# Shaping an antibody against ribosomal protein eL30

The starting design is an antibody Fv set against helices of eL30, an archaeal protein of the large ribosomal subunit. All structures and binding effects here come from prediction, not laboratory testing.

Target: MAKKKTAESESLTLSKAIRMAVDSGKVEFGSRAAVKRSLLGKSKLIVLSSNCPSLTKNSIEKFCKLSSVPILDFDGSSLELGSVCGKPFPVSALCINEAGNSTILSFAKKTQ

Starting design: VH: EVQLVESGGGLVQPGGSLRLSCAASGYLDLELLINWVRQAPGKGLEWMGWILLLGAITIYADSVKGRFTFSLDTSKSTAYLQMNSLRAEDTAVYYCARQDPGKAMDYWGQGTLVTVSS VL: DIQMTQSPSSLSASVGDRVTITCKASQNIETKLAWYQQKPGKAPKALIYSASTLLSGVPYRFSGSGSGTDFTLTISSLQPEDFATYYCQQGYSSLSTFGQGTKVEIK

Folding the sequences together gives this model.
């Protein structure tokens, strides 16, 4: 019986893609950077933690819609996203400005 | 209804500094931009940049970057333009204008004149 | 970096005339263009955003069209209060720019 392909496997793949982008690409951390990048359209992808404050998240979503920057909702807290990024601080928002060696941008290709 | 009032213009010598104010009456949503636009006598409009109320995020036109600084005092519903190292070519009427991102600048102040002359 | 070039620089027209002003961008700006009217001694007034969307309170004789690099403001029947200078503005780049203006004068 072959039935092990799960959301857990995809979650681990996403976490590795995020870390690869941080290690090999160009990224910025924090909600202020995400607000700016989303408004200007100067990012390839914005990743948000599940506990990103709703006022900030709503503004980023509005600006991304205006600028056509895709958003990826990370299924984890800002502490978990920070850990995935290899950072000792919480990350509520992450700007992927260049993906480097990461496949992270393929996770956003189906946004319409 | 939102109204914007610029103040602080006047005569200043080259190399001098001046701070302009843009006071808003009424509500200012954090998602709004305050633009600064200037117009030299007899000339067209020059966009100088904006400040986003959310996080006080700024963008400057190249012509003023490094010499001019935008800031906010949200408790007074007021935006500021600090101008340093003023030159004769900075002589203009200075406007502030509110913009909902993705739309036009729909509310403008009356302008304040800055004259840079010896 | 995006230059906005308006044509003509000035024109003379009579009340009732159809007036057409063009604005050309140095690169593709999609539809992210606004039009403003300015009378002497007054602040500019926004007329149009997104190339063709009229702001509330703007008379229907004003219309905008275009996409990419070529844009047009049309006044279908010029009125006495329409004698003014008109500016286009691109909002595509993070560094916004205005056209040089088009002055509409009484013939």
């Amino acid at each position: 019986m072959a039935k092990k392909k799960t959301a857990e496997s995809e979650s681990l793949t996403l976490s590795k893609a995020i870390r690869m982008a941080v290690d090999s690409g160009k990224v910025e951390f924090g909600s202020r950077a995400a607000v700016k990048r989303s408004l200007l359209g100067k990012s390839k992808l914005i990743v948000l933690s599940s506990n990103c404050p709703s006022l900030t998240k709503n503004s980023i979503e509005k600006f991304c819609k205006l600028s056509s920057v895709p958003i990826l909702d990370f299924d984890g807290s800002s502490l978990e996203l920070g850990s995935v990024c290899g950072k000792p601080f919480p990350v509520s928002a992450l700007c992927i400005n260049e993906a480097g060696n990461s496949t992270i941008l393929s996770f956003a290709k189906k946004t319409q | 209804e939102v109204q914007l009032v610029e103040s602080g213009g006047g005569l200043v010598q080259p190399g001098g500094s001046l701070r302009l104010s843009c006071a808003a009456s009424g509500y200012l949503d954090l998602e709004l931009l305050i633009n600064w636009v200037r117009q030299a006598p007899g000339k067209g409009l020059e966009w100088m940049g904006w400040i986003l109320l959310l996080g006080a995020i700024t963008i400057y036109a190249d012509s003023v970057k490094g010499r001019f600084t935008f800031s906010l005092d949200t408790s007074k519903s007021t935006a500021y333009l600090q101008m340093n190292s003023l030159r004769a070519e900075d002589t203009a009427v200075y406007y502030c204008a509110r913009q909902d991102p993705g739309k036009a600048m729909d509310y403008w102040g009356q302008g304040t004149l800055v004259t840079v002359s010896s | 970096d995006i230059q906005m070039t308006q044509s003509p620089s000035s024109l003379s027209a009579s009340v009732g005339d159809r007036v057409t002003i063009t604005c050309k961008a140095s690169q593709n700006i999609e539809t992210k263009l606004a039009w403003y009217q300015q009378k002497p001694g007054k602040a500019p007034k926004a007329l149009i955003y997104s190339a063709s969307t009229l702001l509330s309170g703007v008379p229907y004789r004003f219309s905008g069209s275009g996409s990419g690099t070529d844009f047009t403001l049309t006044i279908s029947s010029l009125q006495p209060e329409d004698f003014a200078t008109y500016y286009c503005q691109q909002g595509y780049s993070s560094l916004s720019t205005f056209g040089q203006g088009t002055k509409v004068e009484i013939k």

H: and L: mark the antibody's heavy and light chains, each numbered sequentially; target residues have no prefix.

CDR-H2 lies across R32, V35, K36, L39, L40 and F63. H:E31 and H:D100 form salt bridges with K62, H:P101 rests on L39 and F63, and L:S94 meets L40. This design begins as the current lead.

## Step 1

In what direction, if any, would H:P101S with H:G102R move predicted binding?

Sharply downward. In CDR-H3, proline covers L39 and F63 while glycine grazes L66; the variant has no reliable pose. Lost nonpolar contact or added bulk could be responsible.

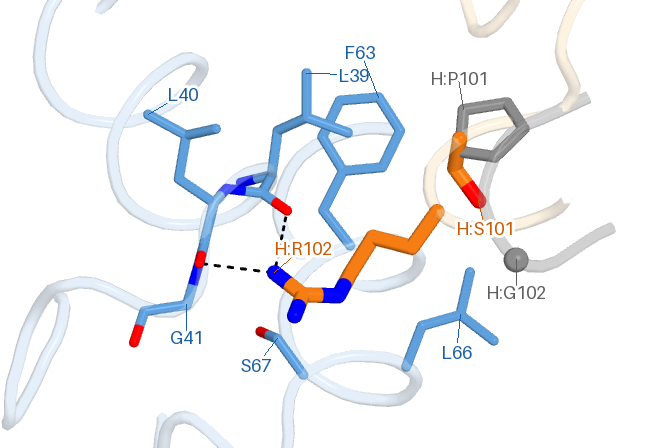
H:P101S and H:G102R near L39, F63 and L66, with old side chains gray, new ones orange and target residues blue. These views use one predicted model apiece and draw its polar contacts as dashes; the text follows the consensus of the predictions, so the two can differ.

## Step 2

Suppose someone swapped in H:I57R and H:T58S. Would that be a predicted upgrade?

No, a large downgrade. Isoleucine lies against R32, V35 and K36, while threonine only brushes K36. No dependable pose emerges, perhaps because those basic neighbors repel arginine.

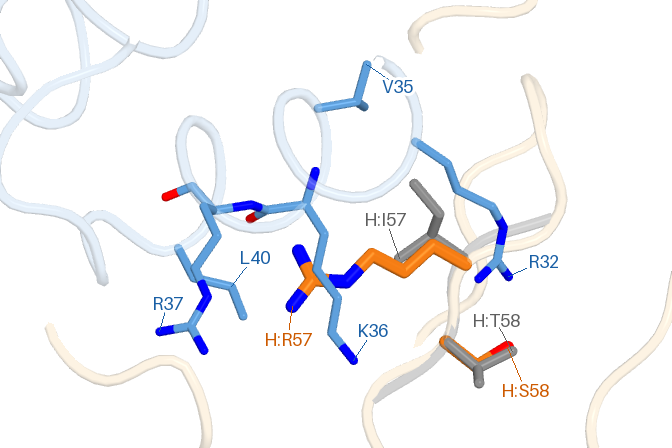
H:I57R and H:T58S near R32, V35 and K36, overlaid on the earlier pose.

## Step 3

Is H:A56E with H:P101S expected to improve, impair or maintain binding?

It likely impairs it greatly. Glutamate barely reaches R32, losing alanine's backbone hydrogen bond. Serine keeps proline's contact with F63 but drops L39. Either loss could matter.

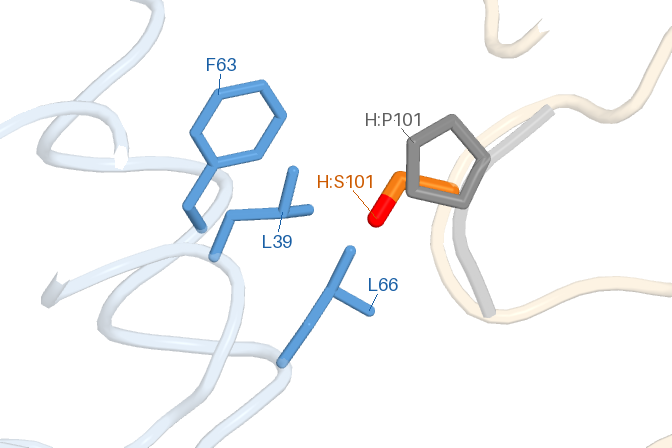
H:P101S beside L39, F63 and L66.

## Step 4

Does H:E31R with H:W50I sacrifice predicted binding strength?

Yes, a great deal. The CDR-H1 glutamate engages S59, K62 and F63, and tryptophan covers L39 and L40. The variant's placement is uncertain; charge reversal beside K62 and a smaller hydrophobic surface are both plausible causes.

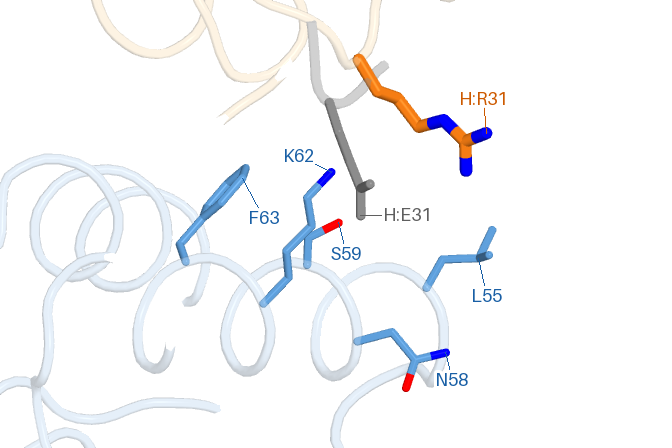
H:E31R near S59, K62 and F63, overlaid on the earlier pose.

## Step 5

Which way would H:I57R with H:D100G move predicted binding?

Far downward, with no trustworthy pose. Arginine again brings positive charge toward R32 and K36, while glycine cannot keep aspartate's salt bridge to K62. Both probably suit this basic surface poorly.

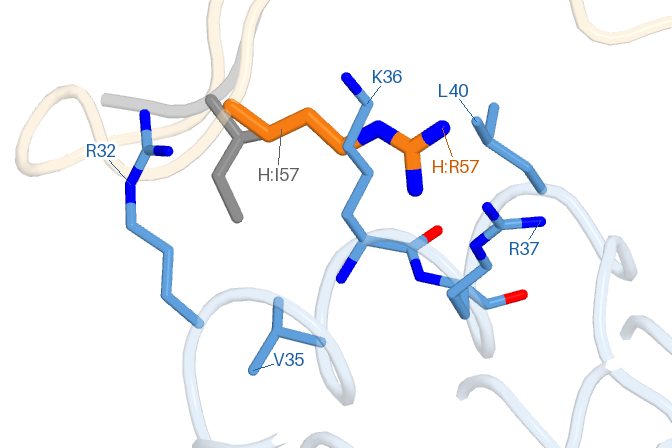
H:I57R near R32, V35 and K36, overlaid on the earlier pose.

## Step 6

Suppose H:L33N and H:A56P went in. Would modelled binding get an upgrade?

No, a steep downgrade. Leucine only skims L39, and alanine's backbone hydrogen-bonds to R32. The variant finds no convincing pose, possibly because proline constrains the CDR-H2 backbone.

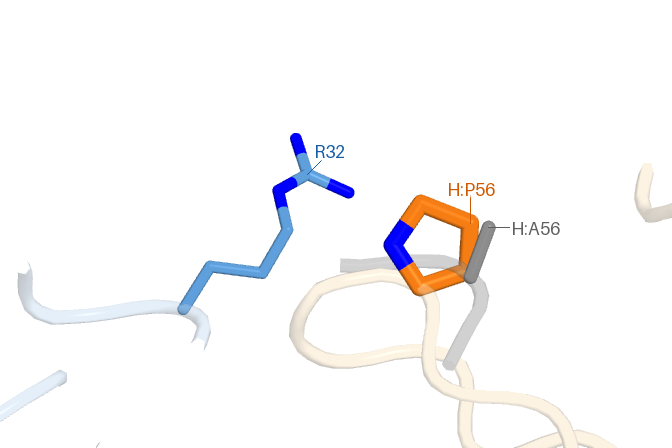
H:A56P beside R32.

## Step 7

Estimate whether H:I57N with L:S94N improves, impairs or maintains binding.

The prediction is that it impairs it. H:N57 keeps K36 but leaves R32 and V35, and H:E31 loses its hydrogen bond to S59. New hydrogen bonds, from L:N94 to L40's backbone and from H:T58's backbone to K36, apparently do not compensate.

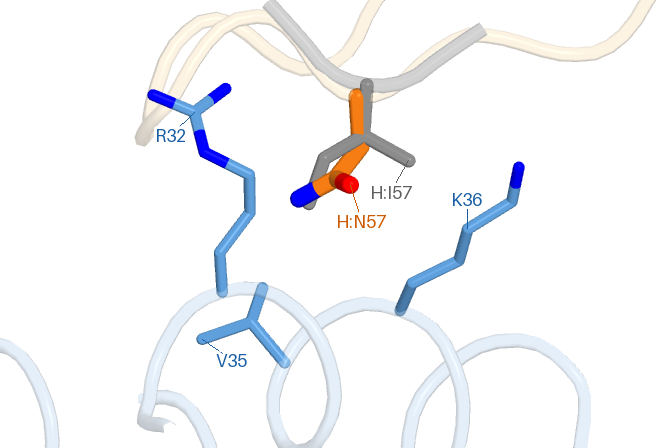
H:I57N beside R32, V35 and K36.

## Step 8

Does H:L54Y with H:I57L cost computed binding strength?

Yes, strength falls. Tyrosine retains leucine's contact with V35 and adds a hydrogen bond to T56, while H:L57 touches the same residues as isoleucine. These contacts do not explain the decline.

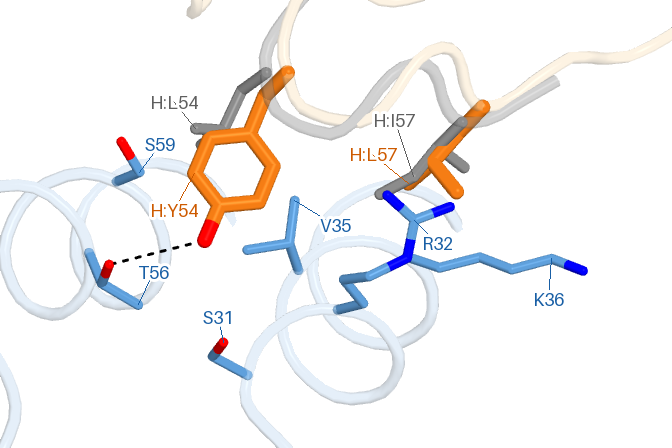
H:L54Y and H:I57L among R32, V35, K36 and T56.

## Step 9

Where would H:G55F with H:D100E take predicted binding?

Strongly upward, and this becomes the current lead. Phenylalanine keeps glycine's backbone hydrogen bond to R32 and adds packing against S31, R32 and V35. The longer glutamate preserves the K62 salt bridge. The ring plausibly fills unused space, though neither change is tested alone.

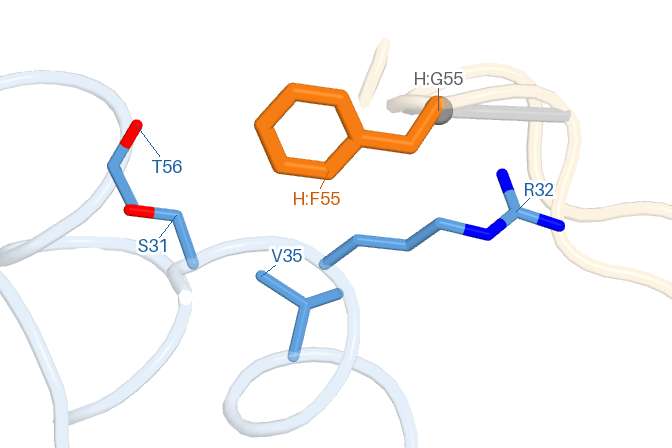
H:G55F beside S31, R32 and V35.

## Step 10

Suppose H:F55H and H:A56D were introduced. Is an upgrade predicted?

No, a major downgrade. Histidine keeps V35 and the R32 backbone bond and hydrogen-bonds to S59, but stops packing on S31 and R32. Aspartate makes a backbone bond to R32, which alanine now only grazes. H:E31 loses its packing on S59 and F63, and H:L52 leaves L39, suggesting a looser fit overall.

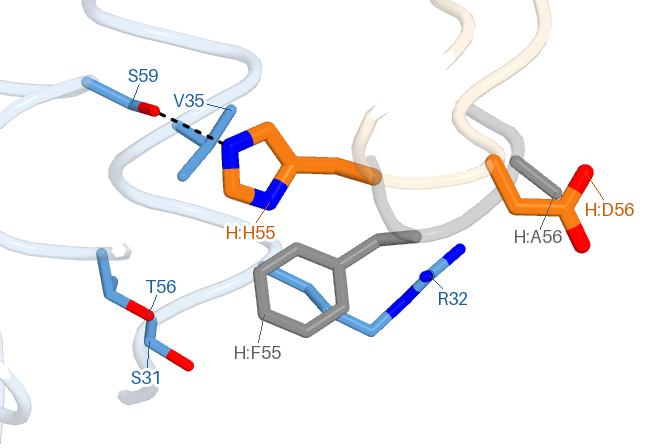
H:F55H and H:A56D near S31, R32, V35 and S59.

## Step 11

Should H:L54Y with L:K32D improve, impair or maintain modelled binding?

It likely impairs it severely, leaving the pose unresolved. Leucine rests on V35, while the CDR-L1 lysine just brushes L66 and S67. Tyrosine features in another decline here, so its bulk may fit poorly.

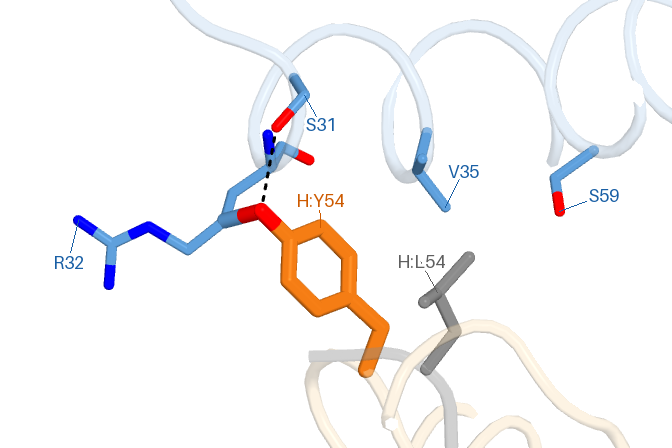
H:L54Y near S31, R32, V35 and S59.

## Step 12

Does H:L33E with H:F55L sacrifice expected binding strength?

Yes, heavily, and no reliable pose remains. Glutamate puts a charge where leucine skims nonpolar L39, and H:L55 lacks the flat ring that covers S31, R32 and V35. Either could be costly.

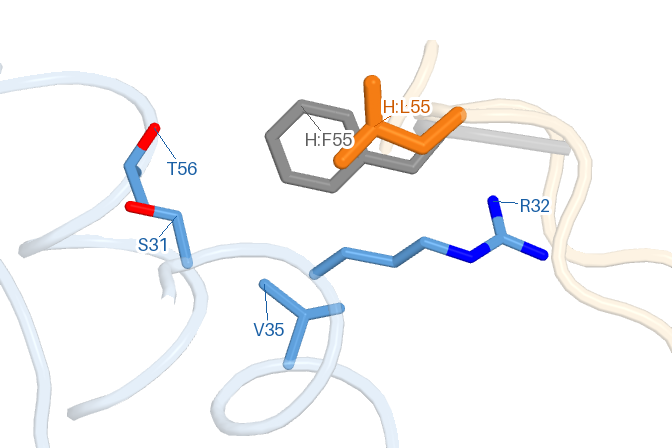
H:F55L near S31, R32 and V35, overlaid on the earlier pose.

## Step 13

In what direction would H:E31R with H:L52F shift predicted binding?

Steeply downward. Arginine barely meets S59, giving up glutamate's hydrogen bond there, its F63 packing and its K62 salt bridge. H:F52 adds V35 to leucine's L39 and F63 contacts, while H:L54 trades V35 for L55. The losses at H:31 seem the likelier cause.

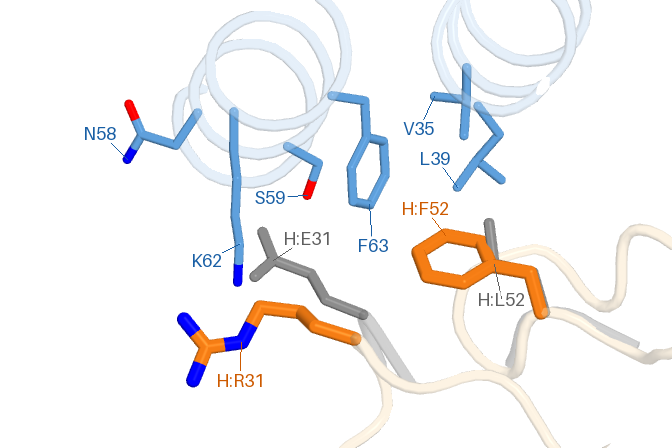
H:E31R and H:L52F among V35, L39, S59, K62 and F63.

## Step 14

Suppose someone tried H:L33V and H:I59A. Would that be a computed upgrade?

No, a downgrade. Valine skims L39 as leucine does, but alanine seems too short to keep isoleucine's hold on L40. H:E31 also loses its packing against F63.

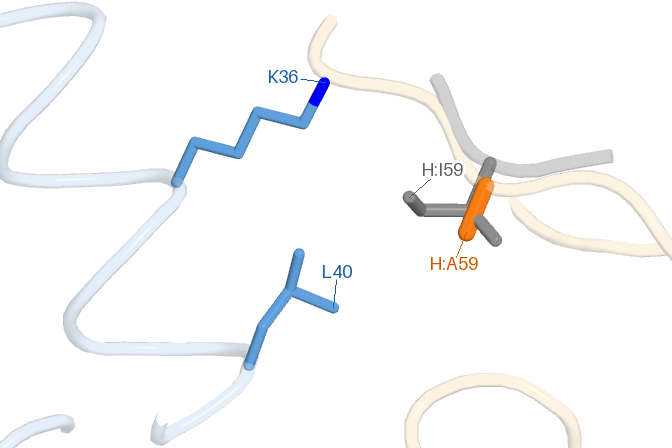
H:I59A near K36 and L40.

## Step 15

Is H:L52N with H:F55W predicted to improve, impair or maintain binding?

It likely impairs it badly, with no settled pose. Polar asparagine may suit L39 and F63 less than leucine does, and tryptophan may overfill phenylalanine's place by S31, R32 and V35.

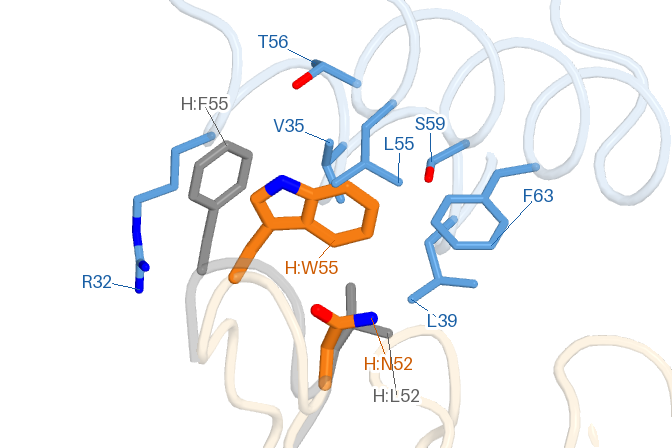
H:L52N and H:F55W near R32, V35, L39 and F63, overlaid on the earlier pose.

## Step 16

Does H:A56D with L:K32L give up predicted binding strength?

Yes, strength drops. Aspartate turns alanine's faint R32 contact into a backbone hydrogen bond, while leucine loses lysine's light touch on L66 and S67. These small shifts leave the result unexplained.

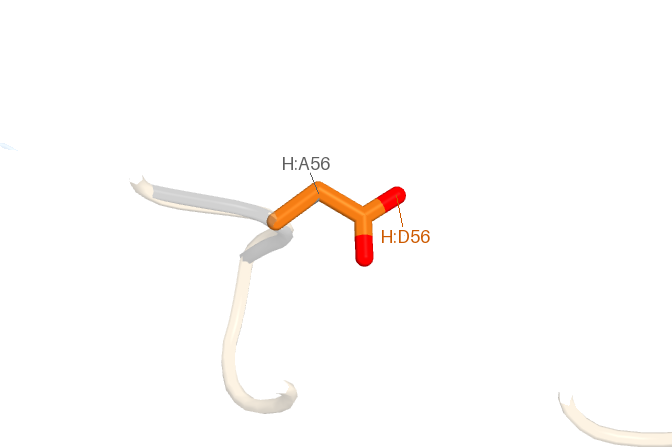
H:A56D, with no target residue close enough to draw.

## Step 17

Which way, if any, would H:E31Q with L:Y92K move modelled binding?

Upward, and both changes join the current lead. Glutamine keeps the S59 hydrogen bond and the packing on S59 and F63, so the lost K62 salt bridge appears dispensable here. Neither residue at L:92, in CDR-L3, steadily touches the target. The contacts do not reveal the source of the gain.

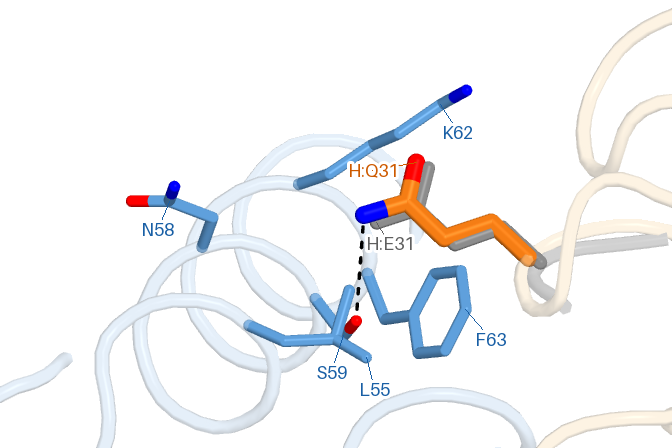
H:E31Q beside S59, K62 and F63.

## Step 18

Suppose H:L54T and H:G102F were swapped in. Would that be a predicted upgrade?

No, a downgrade. Threonine only brushes V35 and S59, whereas leucine sits against V35 and L55. Phenylalanine reaches L39, L66 and S67, where glycine just grazes L66, but this apparently fails to offset the lost packing.

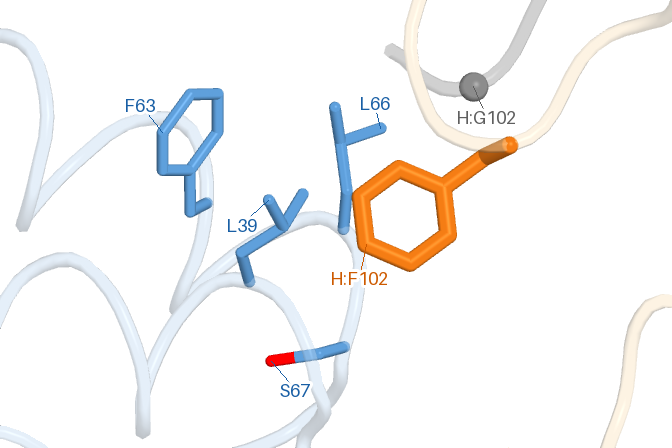
H:L54T's partner change, H:G102F, beside L39, F63, L66 and S67.

## What the predictions favor

The best design comes from step 17 and carries H:E31Q, H:G55F, H:D100E and L:Y92K. It has a confidently modelled interface and is predicted to bind far better than the start.

Final design: VH: EVQLVESGGGLVQPGGSLRLSCAASGYLDLQLLINWVRQAPGKGLEWMGWILLLFAITIYADSVKGRFTFSLDTSKSTAYLQMNSLRAEDTAVYYCARQEPGKAMDYWGQGTLVTVSS VL: DIQMTQSPSSLSASVGDRVTITCKASQNIETKLAWYQQKPGKAPKALIYSASTLLSGVPYRFSGSGSGTDFTLTISSLQPEDFATYYCQQGKSSLSTFGQGTKVEIK

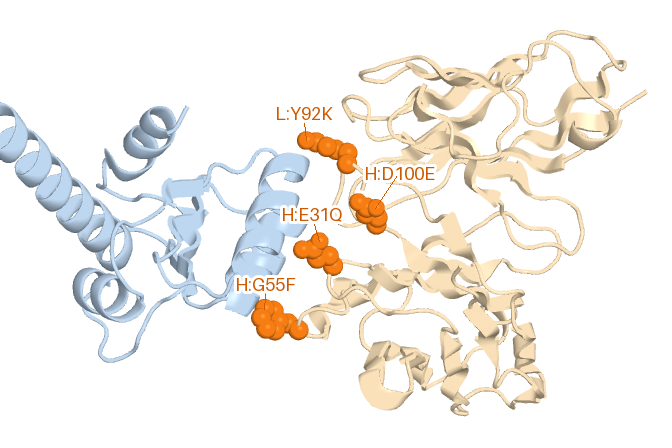
The final complex, with the target pale blue, the binder pale orange and changed side chains as orange spheres.

Because the changes come in pairs, preferences at single positions are inferences. The predictions favor nonpolar coverage of the target's helices: H:W50 and H:I59 on L40, H:L52 and H:P101 on L39 and F63, H:L54 on V35 and L55, and H:I57 across R32, V35 and K36. At H:55 they favor phenylalanine against S31, R32 and V35; variants with histidine, leucine or tryptophan there fare much worse.

Around this core, they favor small H:A56 with its backbone bond to R32, neutral polar H:Q31 at S59, an acidic side chain at H:100 facing K62, and L:S94 against L40.

Avoid arginine at H:31 or H:57, next to the target's positive charges, and avoid shrinking the hydrophobic contacts or making them polar. An extra hydrogen bond or a larger ring does not by itself promise better predicted binding.